Side-chain changes in a minibinder against ferredoxin

The binder covered a surface of ferredoxin made mostly of loops, where exposed backbone lay among small hydrophobic patches and several acidic side chains. Ferredoxins are small iron-sulfur proteins that carry electrons.

Target sequence: MRVKFDRDTCVGMYQCVAEWDAFEKNLNDGKADLRGSEEEDEDVFVVEVPDGEEFDAKFAARVCPVDAIEVYDDDGEQVV

Starting binder, 75 residues: SRRYEAFKKIKPILERLGKDKGFSEEFIILNANRFAYLVLNPEKFTPNSVVYQHMKQQLGDLIDEYYEIIKKELQ

The binder's first helix met the target near Asp8 and Thr9. Its second lay across the target's Val11 to Tyr14 and Leu27 to Gly30, and its third reached the target's Met13 and Pro65. All structures and binding effects described here were computed, not measured. Each trial changed the best design so far, called the reference, and was compared with it.

Trial 1. Lysine in place of Arg3 was predicted to bind far better than the starting design. In the first helix, arginine had rested against the target's Asp8 and Thr9 and hydrogen-bonded to the Thr9 backbone. Lysine stayed against Thr9 but bonded to the backbone of Asp8 and Cys10, despite the like charge of the target's Lys31 nearby. Its compact charged tip may have suited this loop better. The change was carried forward.

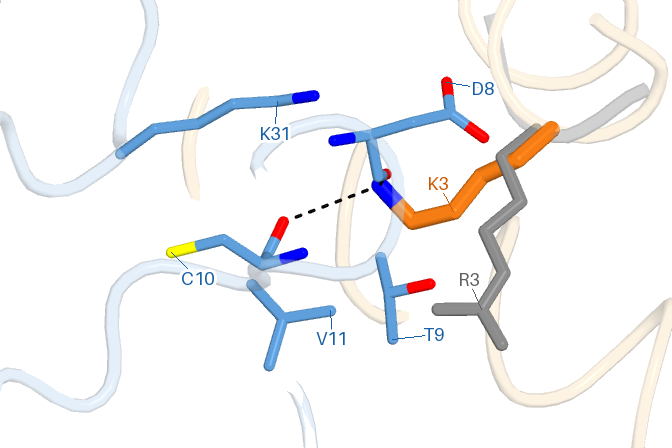
Lysine (orange) in place of Arg3 (gray), with target residues including Asp8, Thr9, Cys10 and Lys31 in blue. Only one of the repeated predictions is pictured each time, with dashes for its possible hydrogen bonds; the text goes by what most predictions agree on, which may be fewer bonds.

Trial 2. Asparagine in place of both Ser1 and Tyr37 was evaluated, and the predicted effect was strongly unfavorable. Position 1 lost its hydrogen bond to the target's Asp8. Position 37, in the second helix, still touched the target's Val11 but traded Val66 for a bond to the Gly30 backbone. The binder also shifted, losing contacts with the target's Cys10 and Gly12. Neither change could be blamed alone.

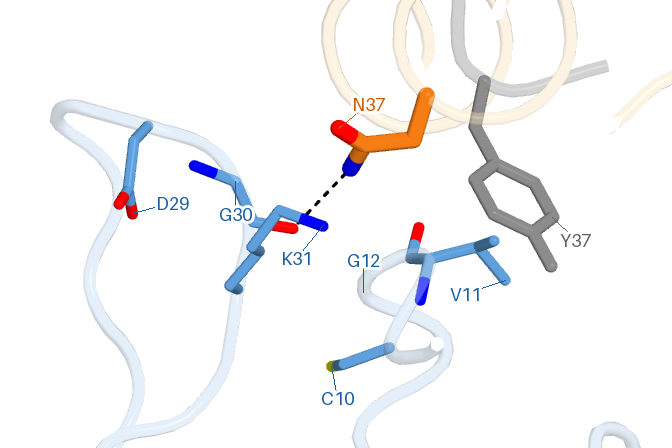
Asparagine in place of Tyr37 near the target's Val11 and Gly30, with the old binder laid onto the new pose.

Trial 3. Valine in place of Tyr4, with phenylalanine in place of Tyr37, severely compromised predicted affinity. Position 4 only grazed the target's Asp8 before and after, and phenylalanine lay against the target's Val11 and Val66 as tyrosine had. The contacts did not explain the loss.

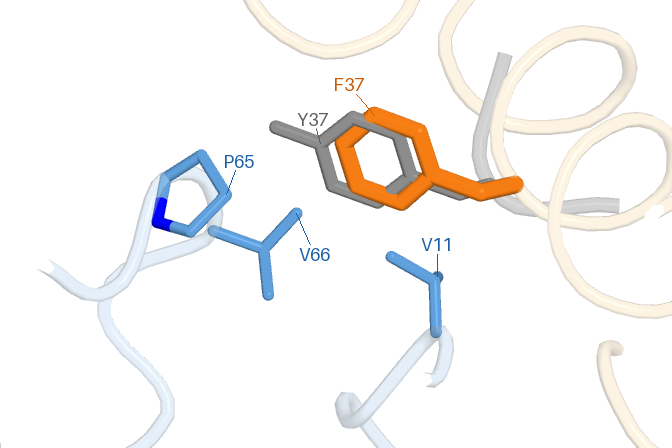
Phenylalanine in place of Tyr37, beside the target's Val11, Pro65 and Val66.

Trial 4. With phenylalanine in place of Leu30, the modelled binder held the target far less firmly. Leucine, in the second helix, had nestled against the target's Gly12, Tyr14 and Gly30. The ring kept the last two but lost Gly12. Glycines leave backbone open to close approach, and a branched side chain probably followed that surface better than a flat ring.

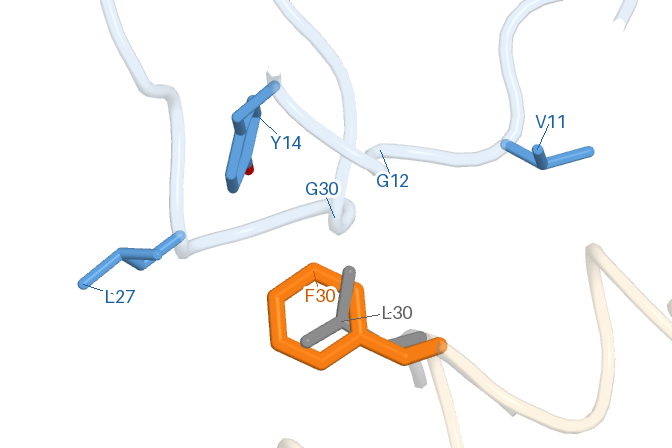
Phenylalanine in place of Leu30, with the target's Gly12, Tyr14 and Gly30.

Trial 5. Against the reference, asparagine in place of Leu30 was predicted to be far worse. Although similar to leucine in size, asparagine only brushed the target's Val11, Gly12, Tyr14 and Gly30. This suggested that the patch needed a nonpolar partner as well as a suitable shape.

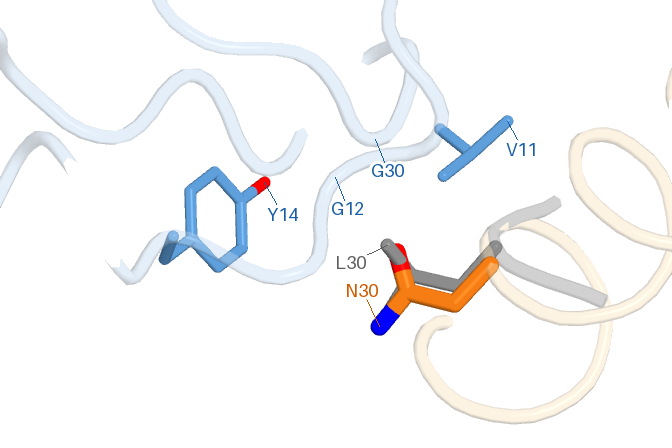
Asparagine in place of Leu30, with the target's Val11, Gly12, Tyr14 and Gly30.

Trial 6. For arginine in place of Lys3 and methionine in place of Ile29, the computed verdict was strongly unfavorable. In the reference, Lys3 had bonded to the target's backbone and Ile29 had leaned on the target's Asp29. The changed binder could not be placed reliably, so its contacts offered no explanation.

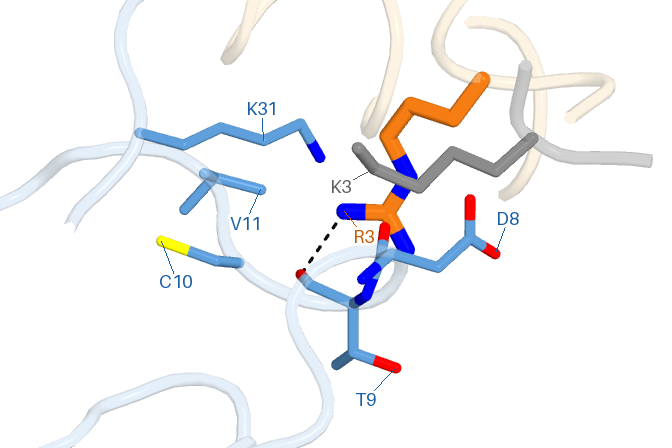
Arginine in place of Lys3, with the target's Asp8, Thr9, Cys10 and Lys31.

Trial 7. Leucine in place of Glu26 left predicted affinity about the same. Both side chains reached from the second helix to the target's Leu27, so that contact apparently did not depend on charge. The reference kept glutamate.

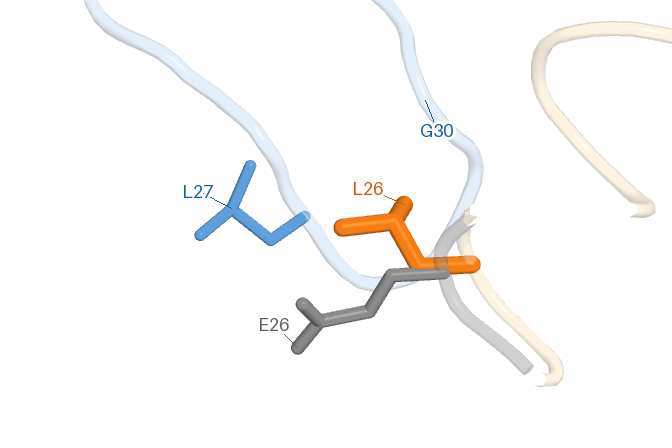
Leucine in place of Glu26, near the target's Leu27 and Gly30.

Trial 8. With arginine in place of Lys3 and methionine in place of Tyr4, the binder was expected to hold far less firmly. Arginine bonded to the backbone of the target's Asp8, Thr9 and Cys10, while methionine hardly reached Asp29. The binder's Asn33 switched backbone partners, and its Leu30 left the target's Gly12. Added hydrogen bonds thus did not guarantee a gain, perhaps because the fit suffered elsewhere.

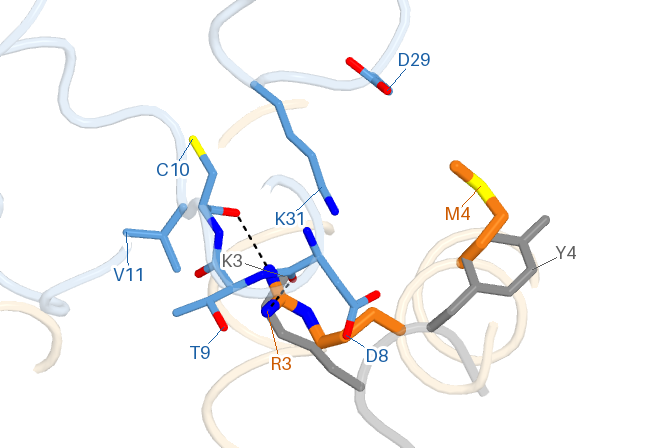
Arginine in place of Lys3 and methionine in place of Tyr4, with the target's Asp8, Thr9, Cys10 and Asp29.

Trial 9. Lysine in place of Arg34 came out far worse than the reference in the prediction. This second-helix position kept its bonds to the backbone of the target's Val11 and Gly12 and added contact with Met13. The binder's Asn33 gained contacts too, but its Leu30 again left Gly12. Arginine's broad tip may have supported a geometry that lysine could not reproduce.

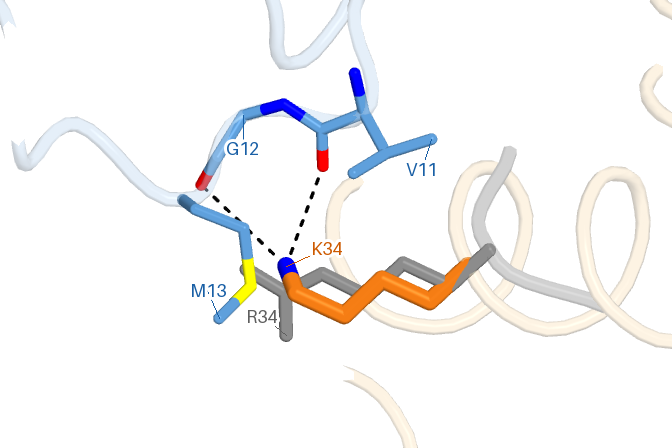
Lysine in place of Arg34, beside the target's Val11, Gly12 and Met13.

Trial 10. Tryptophan in place of Lys3 and phenylalanine in place of Leu30 were assessed together, and the prediction was strongly unfavorable. Tryptophan lay against the target's Lys31 without lysine's backbone bonds, and phenylalanine exchanged the target's Gly12 for Leu27. Since that phenylalanine had been costly alone, tryptophan's share remained unknown.

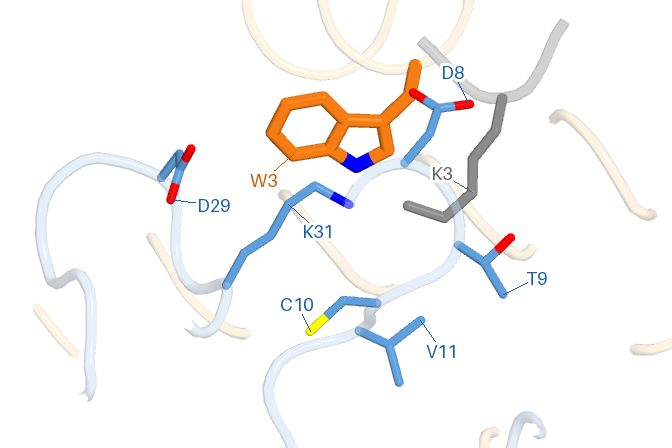
Tryptophan in place of Lys3, with the target's Asp8, Cys10 and Lys31.

Trial 11. Serine in place of Asn33 sharply reduced computed affinity. Asparagine had hydrogen-bonded from the second helix to the backbone of the target's Asp29. Serine may have been too short to do so, but no dependable model of the complex emerged to check this.

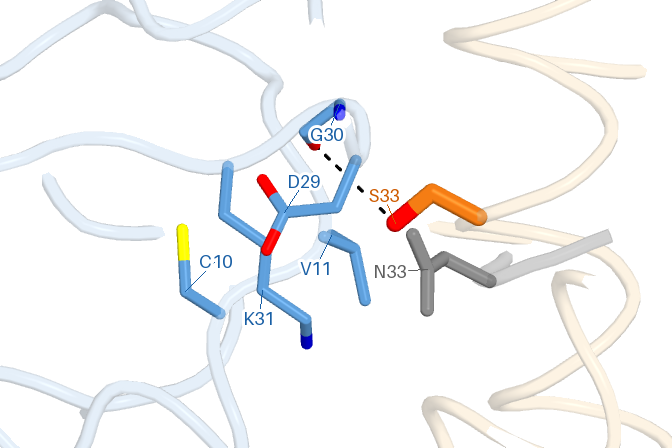
Serine in place of Asn33, with the target's Asp29, Gly30 and Lys31.

Trial 12. With valine in place of Tyr4 and histidine in place of Arg34, the predicted hold was far weaker. Position 4 still only skimmed the target's Asp8. Histidine, shorter than arginine, kept the bond to the target's Val11 backbone but lost the one to Gly12, which also parted from the binder's Leu30. These losses were a plausible cause, although valine could have contributed.

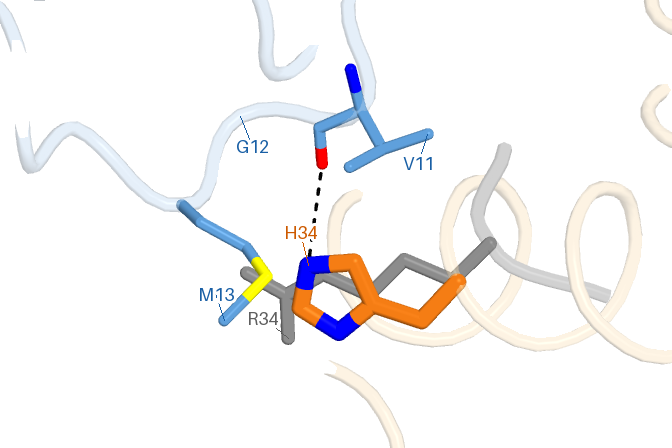
Histidine in place of Arg34, beside the target's Val11, Gly12 and Met13.

Trial 13. Arginine in place of Tyr4, with serine in place of Glu5, was predicted to bind better than the reference. Where tyrosine had scarcely met the target, arginine formed salt bridges with its Glu42 and Asp43. Position 5 made no lasting contact either way. The bridges were the likelier cause, though removing a negative charge might also have helped against an acidic target. Both changes were carried forward.

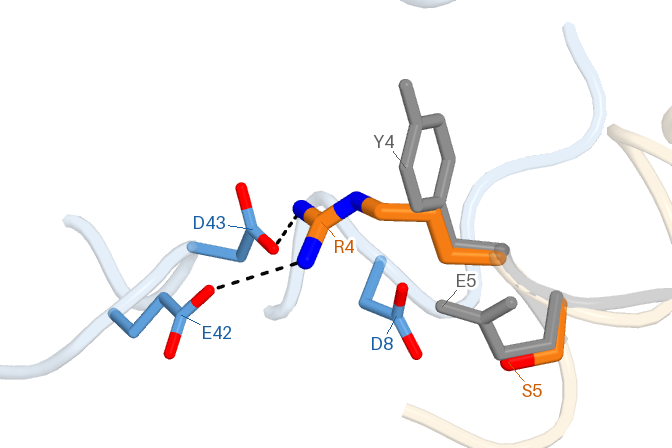
Arginine in place of Tyr4 and serine in place of Glu5, with the target's Asp8, Glu42 and Asp43.

Trial 14. Glutamine in place of Ser1 and tyrosine in place of Leu30 were evaluated on the new reference, and the computed effect was strongly unfavorable. Glutamine touched the target's Asp8 without serine's hydrogen bond. Tyrosine kept the target's Tyr14 and Gly30 but lost Gly12, as phenylalanine had. Either loss could have mattered.

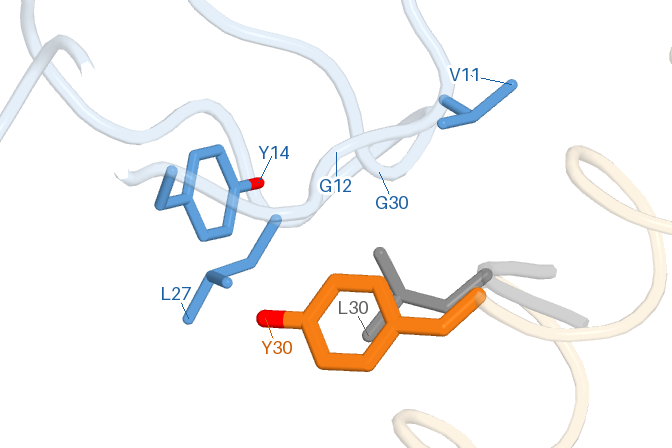
Tyrosine in place of Leu30, with the target's Gly12, Tyr14 and Gly30.

Trial 15. Glutamine in place of Ile29, with histidine in place of Leu30, greatly compromised modelled affinity. Glutamine stayed on the target's Asp29 and bonded to the Asn28 backbone. Histidine retained contact with the target's Gly12 and Gly30 and bonded to Tyr14 and the Gly30 backbone. Polar groups must shed water to enter an interface, and the new bonds may not have repaid that cost.

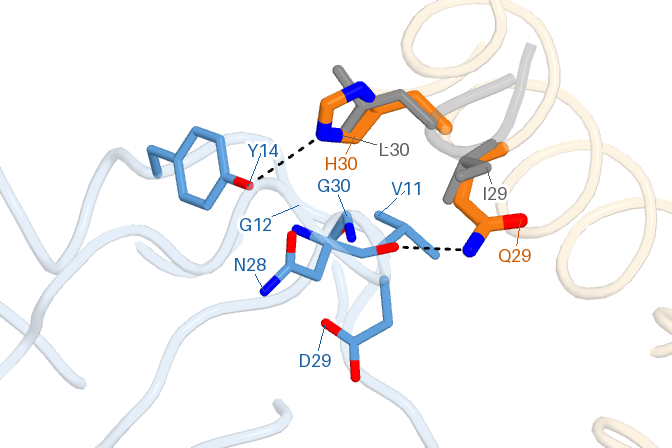
Glutamine in place of Ile29 and histidine in place of Leu30, with the target's Tyr14, Asn28, Asp29 and Gly30.

Trial 16. With valine in place of Arg4, the binder was predicted to hold far less firmly. The salt bridges to the target's Glu42 and Asp43 vanished, leaving a glancing contact with Asp8, and the binder's Leu30 lost the target's Tyr14. Because Ser5 remained, this trial indicated that the arginine itself mattered.

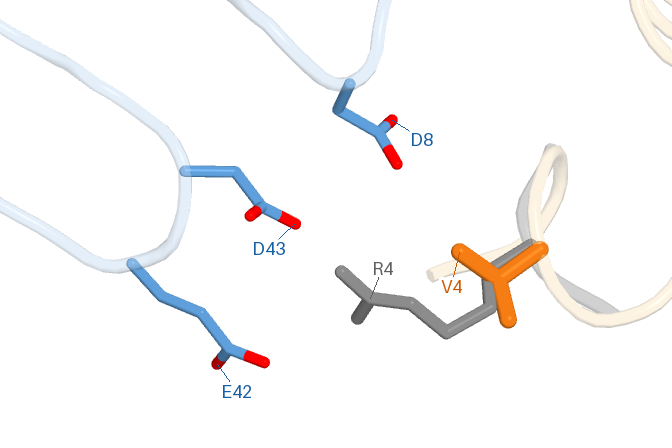
Valine in place of Arg4, with the target's Asp8, Glu42 and Asp43.

Trial 17. Tyrosine in place of Phe7 was computed to be roughly equivalent to the reference. Neither ring at this first-helix position engaged the target steadily, so the added hydroxyl presumably had little to offer. The change was not kept.

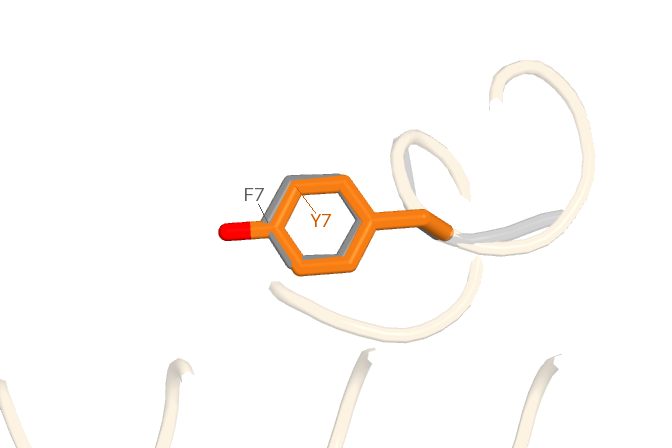
Tyrosine in place of Phe7, with no target residue close enough to be drawn.

The best design overall came from trial 13 and was predicted to bind far better than the start, with a confidently modelled interface. It carried lysine in place of Arg3, arginine in place of Tyr4 and serine in place of Glu5.

Final binder: SRKRSAFKKIKPILERLGKDKGFSEEFIILNANRFAYLVLNPEKFTPNSVVYQHMKQQLGDLIDEYYEIIKKELQ

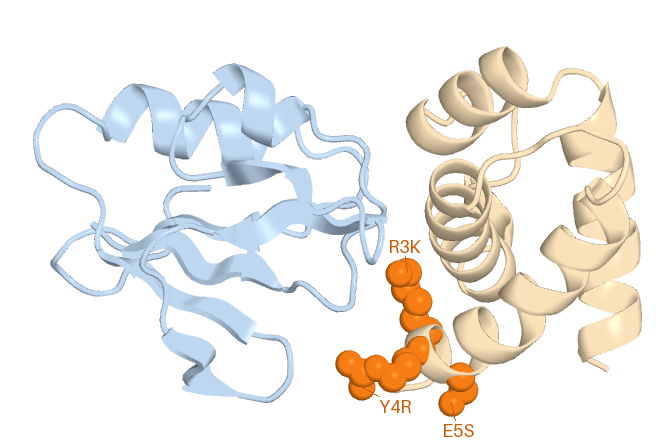
The whole final complex, with the target pale blue, the binder pale orange and the side chains that differ from the start as orange spheres.

The predictions favored a binder that hydrogen-bonded to ferredoxin's loop backbone and paired with its acidic residues. In the first helix, that meant lysine at position 3 for the backbone of the target's Asp8 and Cys10, and arginine at 4 for Glu42 and Asp43. In the second, it meant nonpolar leucine at 30 against the target's Gly12, Tyr14 and Gly30, asparagine at 33 for the Asp29 backbone, and arginine at 34 for the Val11 and Gly12 backbone. The binder's Ser1, Ile29 and Tyr37 seemed worth keeping, though they were changed only alongside other residues, and its Val50 and His54 touched the target but went untested. Positions 7 and 26 each tolerated the one replacement tried. The predictions disfavored aromatic or polar residues at 30, shorter ones at 33 and 34, and valine at 4, and they gave no support to trading close nonpolar contact for extra hydrogen bonds.